# A nanobody against a RidA family protein

The binder covers one face of a helix, together with nearby loops, on a RidA family protein from Pseudomonadota. This surface mixes alanine and isoleucine with positively charged arginine and lysine. All structures and binding outcomes here are computed, and none is measured in the laboratory.

Target sequence: MTMPIPSNPPTVSPPVGAYSHVVQVKAGSDLFYIAGQVGLTPEGVLPASLEEQAEQAFANIARILTAEGMTAANLVKLNLYIVMGHPAATVRAARIKALGADIKAASTLVYVPQLVEPKYLVEVEAVAAR

Starting nanobody: QVQLQESGGGLVQAGGSLRLSCAASGSISRIALMGWYRQAPGKEREFVATILSDGSPYYADSVKGRFTISRDNAKNTVYLQMNSLKPEDTAVYYCAVDGDSASDPWESYDYWGQGTQVTVSS

This is the structural model for those sequences.
């Protein structure tokens, strides 16, 4: 089992949050590409609020990691897509609740005009390795 | 803009206690996350503790059971009670906050204080 290796080159300003600039995956690791998760429950219910949708989206990531014998420590990359006009800090707080406060994954967060359905307020895709 | 002022650092003997505080001021309506990071000489900055607006705390493994984070939302202030201090806790401690602003998400993200020195002697 080979864990991803996070680092922050000193030639780049330090991260401004819970992420790493680089995550190295060694040869021989299994790579897992996790499709974008929206705030749907396992029963297919979509909560109305951003907070609840974000918590569910990250919980879905955590459930997929567990099903593959992994934890949040195996995350390599997170991409967060938030509909414009919604606060990013709420989504980051939801990430902490679902995945923990000390996430070392590389991370991208962007605002988008709309996700595939207007009712979806946030989507999270991920890469993991072991 | 948000300004952060840390206080409470100093010199303490091993086994002792210190309480850090950090007050956020400026044009801010909500603070979603408040937390502490630390950096020892020659090492990378590392996570210590964070606390959500609902009071839910999260800690690095190295400090669990010894440190307690709390916040006063009315004063926009976060506290770190550090007990059973060890020489390895010696570092500059930085306050960090993550705001909740839809109009300027880059400005409300991960503001940092200037740091307060904590030195634990054996």
């Amino acid at each position: 089992m080979t864990m991803p290796i996070p680092s922050n080159p000193p030639t780049v300003s330090p991260p401004v949050g819970a992420y790493s600039h680089v995550v190295q995956v060694k040869a021989g690791s299994d790579l897992f590409y996790i499709a974008g998760q929206v705030g749907l429950t396992p029963e297919g219910v979509l909560p109305a609020s951003l907070e609840e949708q974000a918590e569910q989206a990250f919980a879905n990531i955590a459930r997929i990691l567990t099903a593959e014998g992994m934890t949040a420590a195996n995350l390599v990359k997170l991409n967060l897509y938030i509909v414009m006009g919604h606060p990013a800090a709420t989504v980051r707080a939801a990430r902490i609740k679902a995945l923990g406060a000390d996430i070392k994954a590389a991370s991208t967060l962007v605002y988008v005009p709309q996700l595939v359905e207007p009712k979806y307020l946030v989507e999270v895709e991920a890469v993991a390795a072991r | 803009q948000v300004q952060l002022q840390e206080s409470g650092g100093g010199l303490v003997q091993a086994g002792g206690s210190l309480r850090l505080s950090c007050a956020a001021s400026g044009s801010i309506s909500r603070i979603a996350l408040m937390g502490w990071y630390r950096q020892a000489p020659g090492k990378e900055r590392e996570f210590v503790a964070t606390i959500l607006s609902d009071g839910s705390p999260y800690y690095a493994d190295s400090v669990k059971g010894r440190f307690t984070i709390s916040r006063d939302n009315a004063k926009n202030t976060v506290y770190l009670q550090m007990n059973s201090l060890k020489p390895e806790d010696t570092a500059v401690y930085y306050c960090a906050v993550d705001g909740d602003s839809a109009s300027d998400p880059w400005e409300s993200y991960d503001y940092w204080g200037q740091g307060t020195q904590v030195t634990v002697s054996s």

Residues are numbered sequentially along each chain, not by an antibody scheme. Every mutation is in the binder, and each variant is built on and compared with the running best, initially the starting nanobody.

## Leu33Ala and Leu52Met

With alanine in place of Leu33 and methionine in place of Leu52, the binder is predicted to hold the target less firmly. Both leucines, in CDR1 and CDR2 respectively, rest on target Ala93 and Ile96, and Leu52 also reaches target Lys97. The variant has no reliable pose. Lost hydrophobic packing may be responsible, but neither mutation can be singled out.

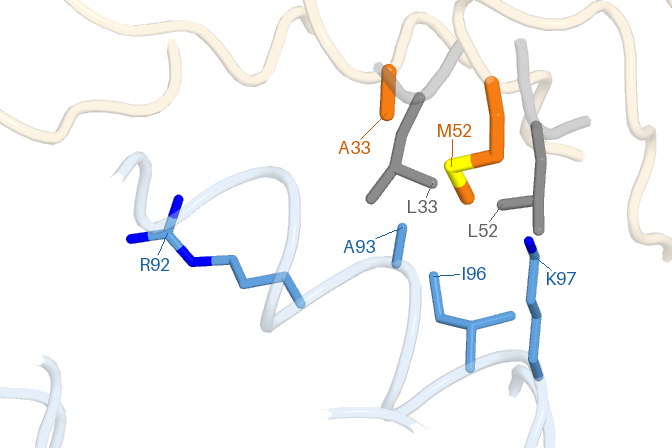
Leu33Ala and Leu52Met, with old side chains gray, new ones orange, and target Arg92, Ala93, Ile96 and Lys97 blue. Only one of the repeated predictions is pictured each time, with dashes for its possible hydrogen bonds; only those that persist from model to model count as bonds in the text.

## Tyr58Arg and Asp110Gln

Arginine in place of Tyr58, with glutamine in place of Asp110, probably impairs modelled binding. Tyr58 in CDR2 covers target Ile96 and Ala101, while Asp110 in CDR3 meets target Val16. The variant cannot be placed confidently. Both mutations make the binder more positive, which may suit this basic helix poorly.

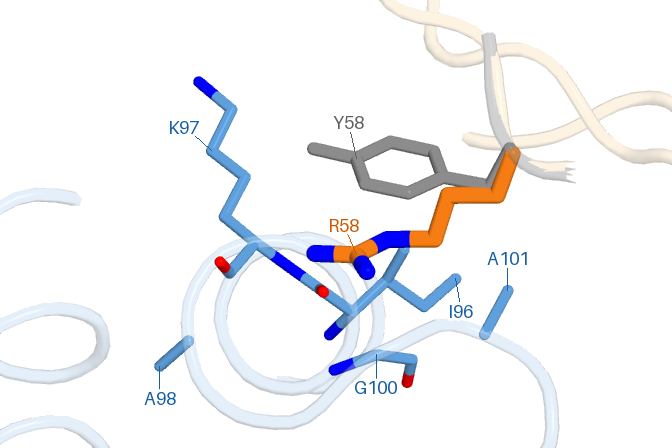
Tyr58Arg laid onto the earlier pose, near target Ile96, Lys97 and Ala101.

## Ala32Asn and Ala102Ser

With asparagine in place of Ala32 and serine in place of Ala102, the binder is expected to bind less tightly. Ala32 in CDR1 sits against target Ala89, whereas Ala102 in CDR3 has no steady partner. The pose becomes uncertain, possibly because a polar amide is a poor match for the target's methyl group.

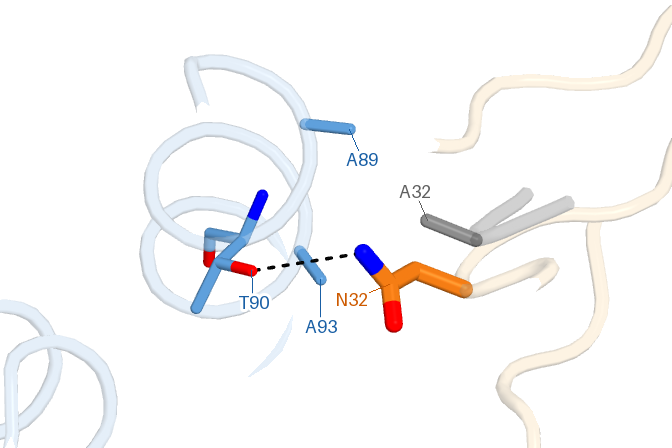
Ala32Asn beside target Ala89, Thr90 and Ala93.

## Tyr58Glu and Asp98Glu

With glutamate in place of both Tyr58 and Asp98, the modelled complex seems more loosely bound. Asp98 in CDR3 touches target Ala89 and forms a salt bridge with target Arg92. No dependable pose emerges for the variant. Lengthening this acid, removing the ring that covers target Ile96 and Ala101, or both could explain the loss.

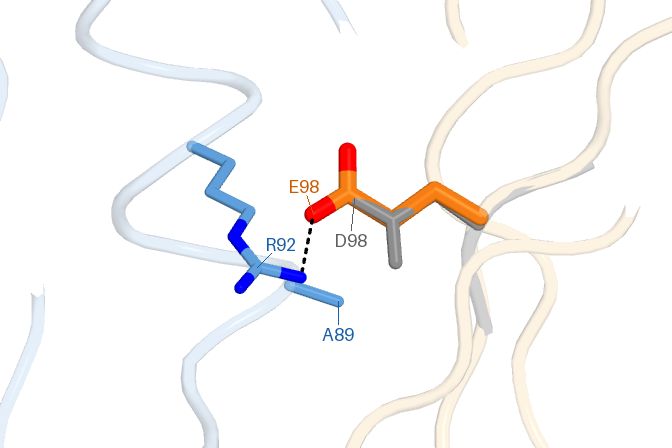
Asp98Glu beside target Ala89 and Arg92.

## Leu52Phe

With phenylalanine in place of Leu52, the binder plausibly binds worse, according to the prediction. Leucine's fit against target Ala93, Ile96 and Lys97 gives way to an uncertain pose. Both side chains are hydrophobic, so the ring's size or shape is the likely problem.

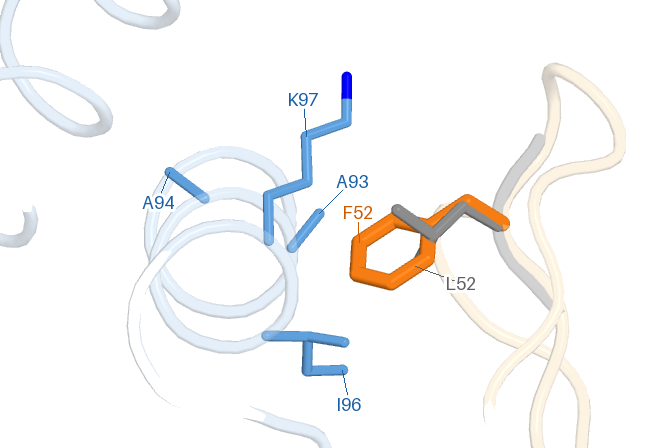
Leu52Phe laid onto the earlier pose, near target Ala93, Ile96 and Lys97.

## Asp54Glu

The variant with glutamate in place of Asp54 is predicted to bind worse. Asp54 in CDR2 forms a salt bridge with target Lys97, while the variant finds no convincing pose. The charge is unchanged, which suggests that side-chain length matters too.

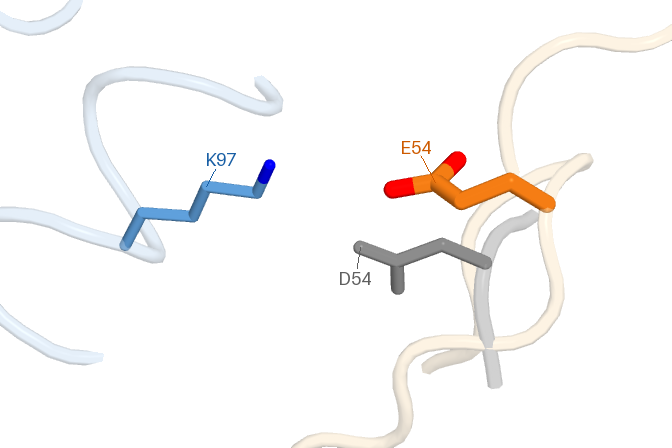
Asp54Glu beside target Lys97.

## Ala32Ile and Ser108Gly

With isoleucine in place of Ala32 and glycine in place of Ser108, the binder is predicted to hold the target far more firmly. Ile32 keeps the contact with target Ala89 and offers more nonpolar surface. In CDR3, Ser108 has no steady contact, while Gly108 grazes target Ala89 and Arg92. Fuller packing and a more adaptable loop may both help, though these small contact changes hardly explain so large a gain. This variant becomes the running best.

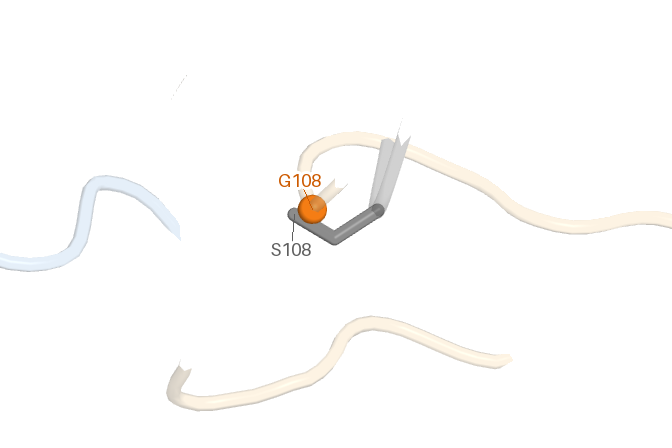
Ser108Gly, with no target residue close enough to be drawn.

## Leu52Tyr

Tyrosine in place of Leu52 probably impairs binding severely in the computed complex. Leucine lies against target Ala93 and Lys97 in the running best, and with tyrosine the binder has no reliable placement. As with phenylalanine, an aromatic ring may be too bulky against the helix.

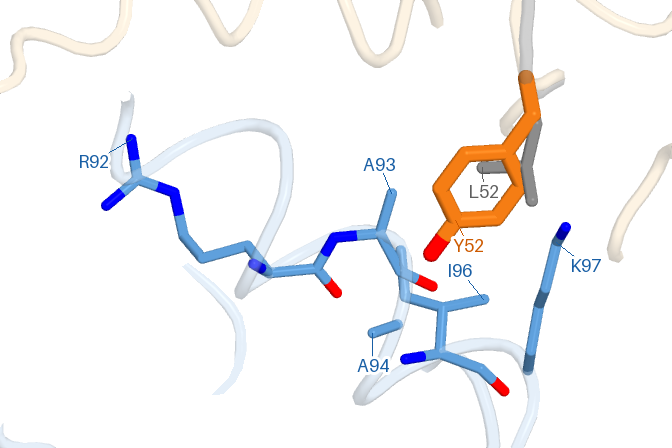
Leu52Tyr laid onto the earlier pose, near target Ala93, Ile96 and Lys97.

## Ile32Asn and Asp98Glu

With asparagine in place of Ile32 and glutamate in place of Asp98, the binder is expected to bind far less tightly. Both replaced residues touch target Ala89, and Asp98 pairs with target Arg92. The new pose is unresolved, perhaps because neighboring nonpolar and charged contacts are disturbed together.

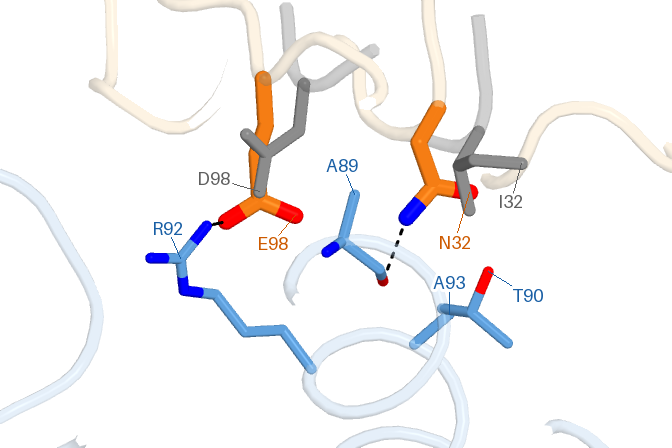
Ile32Asn and Asp98Glu beside target Ala89, Thr90, Arg92 and Ala93.

## Ala102Ser and Glu107Asp

With serine in place of Ala102 and aspartate in place of Glu107, both in CDR3, the modelled complex seems more tightly bound. Ala102 only brushes target Gly85, whereas Ser102 rests against target Gly85 and His86. Glu107 has no steady partner, but Asp107 forms salt bridges with target Arg92 and Arg95, hydrogen-bonds to target Ser107 and touches target Leu109. Binder Ile32 also gains contact with target Thr90.

The shorter acid may fit better between the target's helix and strand, although its contribution is not isolated. Both mutations join the running best.

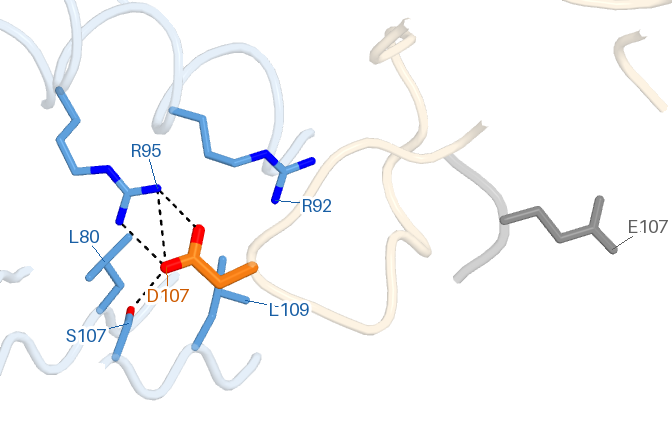
Glu107Asp, with the old binder laid onto the new pose, near target Arg92, Arg95, Ser107 and Leu109.

## Asp98Glu and Asp100Leu

With glutamate in place of Asp98 and leucine in place of Asp100, the prediction points to much worse binding. In the running best, these CDR3 aspartates pair with target Arg92 and lean on target Pro87, respectively. The variant yields no trustworthy pose. Lengthening one acid and removing another may weaken the loop's match to this basic surface.

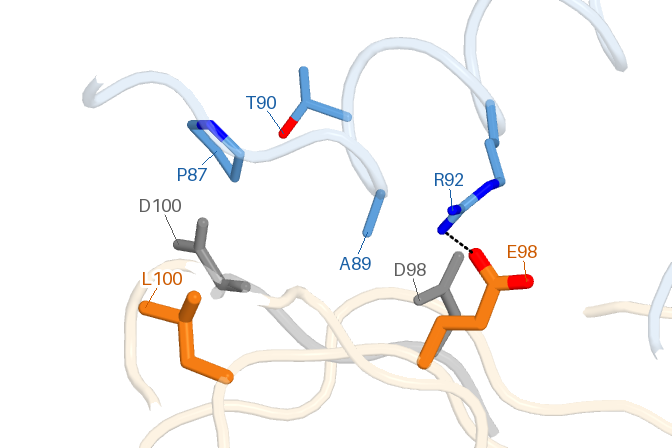
Asp98Glu and Asp100Leu beside target Pro87, Ala89 and Arg92.

## Asp98Glu

The variant with only glutamate in place of Asp98 is predicted to bind worse. Glu98 keeps the salt bridge with target Arg92, but its packing shifts from target Ala89 to that arginine. Binder Ile32 loses target Thr90, and binder Leu52 loses target Ile96. The extra methylene may preserve the bridge at the cost of nudging the binder along the helix.

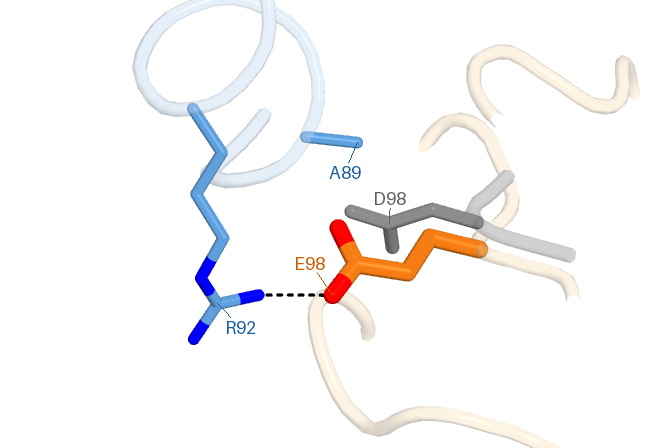
Asp98Glu beside target Ala89 and Arg92.

## Leu33Ile

With isoleucine in place of Leu33, the binder is predicted to hold the target more firmly. Both isomers lie against target Arg92, Ala93 and Ile96, so the contacts do not explain the gain. Branching nearer the backbone may give a snugger fit. The running best takes on Ile33.

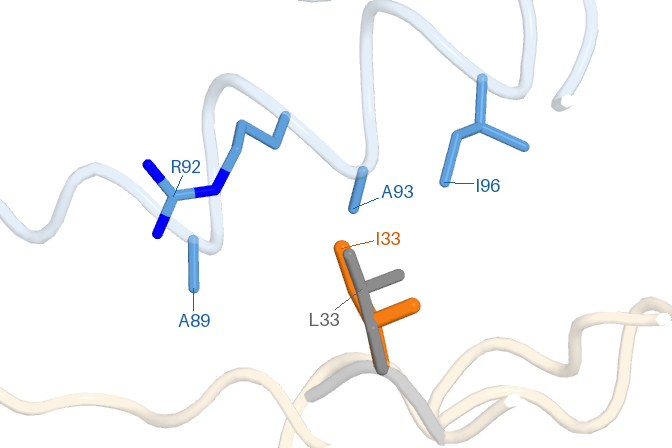
Leu33Ile beside target Arg92, Ala93 and Ile96.

## Asp54Tyr

Tyrosine in place of Asp54 probably impairs modelled binding a great deal. The salt bridge to target Lys97 disappears, and the tyrosine merely skims target Glu51. A bulky neutral ring apparently cannot make up for the lost charge pair.

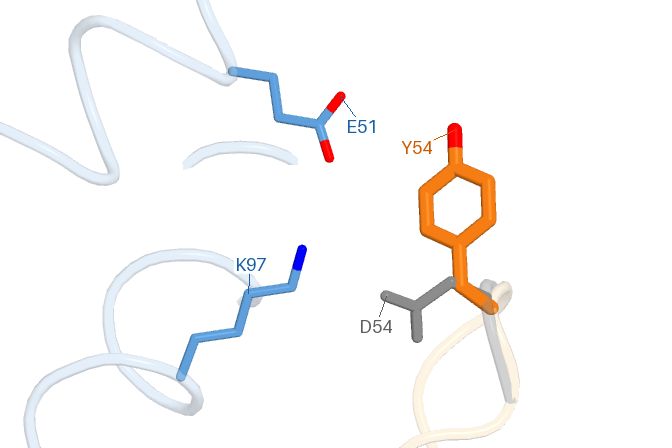
Asp54Tyr beside target Glu51 and Lys97.

## Ile33Thr and Asp100Gly

With threonine in place of Ile33 and glycine in place of Asp100, the binder is expected to bind less tightly. Thr33 loses target Arg92 and only brushes target Ala93 and Ile96. Gly100 trades packing on target Pro87 for a faint contact with target Ala89. Both smaller residues thin the interface, and either could account for the loss.

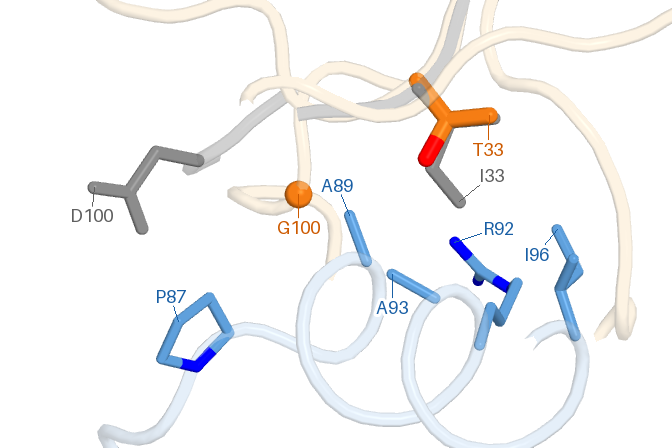
Ile33Thr and Asp100Gly beside target Pro87, Ala89, Arg92, Ala93 and Ile96.

## Gly108Ser

With serine back in place of Gly108, the modelled complex seems more loosely bound. The backbone hydrogen bond to target Arg92 survives, but binder Asp107 loses contact with target Leu109. This reversal shows a predicted benefit from glycine itself, perhaps because its flexible backbone helps seat the neighboring aspartate.

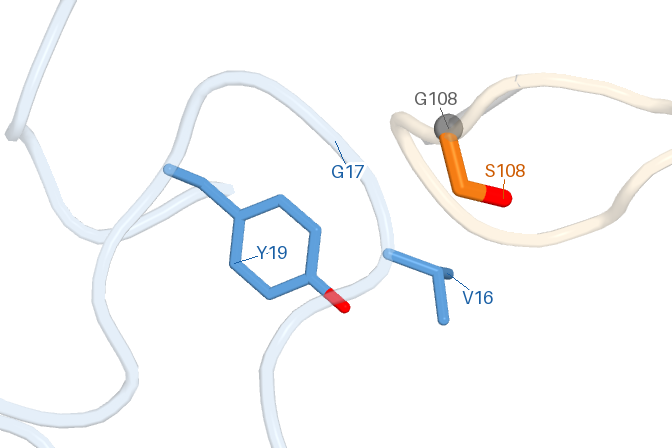
Gly108Ser beside target Val16, Gly17 and Tyr19.

## The final design and what the target favors

The best design overall carries Ala32Ile, Leu33Ile, Ala102Ser, Glu107Asp and Ser108Gly. It has a confidently modelled interface and is predicted to bind far better than the starting nanobody.

Final sequence: QVQLQESGGGLVQAGGSLRLSCAASGSISRIIIMGWYRQAPGKEREFVATILSDGSPYYADSVKGRFTISRDNAKNTVYLQMNSLKPEDTAVYYCAVDGDSSSDPWDGYDYWGQGTQVTVSS

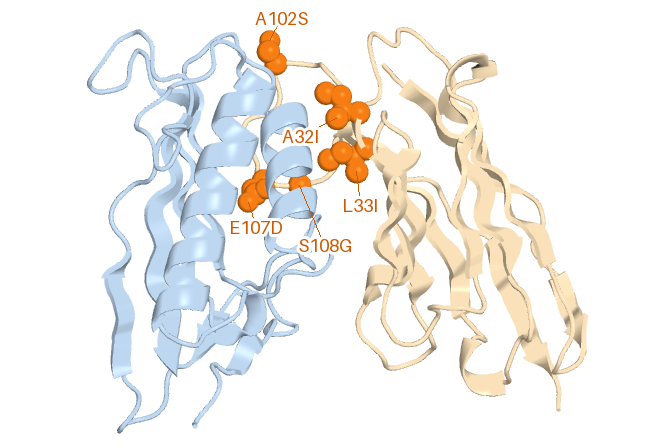
The final complex, with the target pale blue, the binder pale orange and the side chains that differ from the start as orange spheres.

The predictions favor branched aliphatic side chains along the target helix: binder Ile32 on target Ala89 and Thr90, binder Ile33 on target Arg92, Ala93 and Ile96, and binder Leu52 on target Ala93 and Lys97. They also favor short acids, with binder Asp54, Asp98 and Asp107 pairing with target Lys97, Arg92 and Arg95, respectively, and a flexible glycine at binder position 108. Support for Ile32, Ser102 and Asp107 comes only from paired mutations.

Around this core, binder Tyr58 and Phe47 cover the region of target Ala101, binder Asp100 meets target Pro87, binder Tyr109 and Trp112 engage target Val16, and binder Glu44 hydrogen-bonds to target Asn8. None of these positions is tested alone.

The predictions disfavor aromatic rings at binder positions 52 and 54, the longer glutamate at 54 and 98, and serine at 108. Less certainly, they also disfavor asparagine at 32, small residues at 33, charged residues at 58 and the loss of Asp100.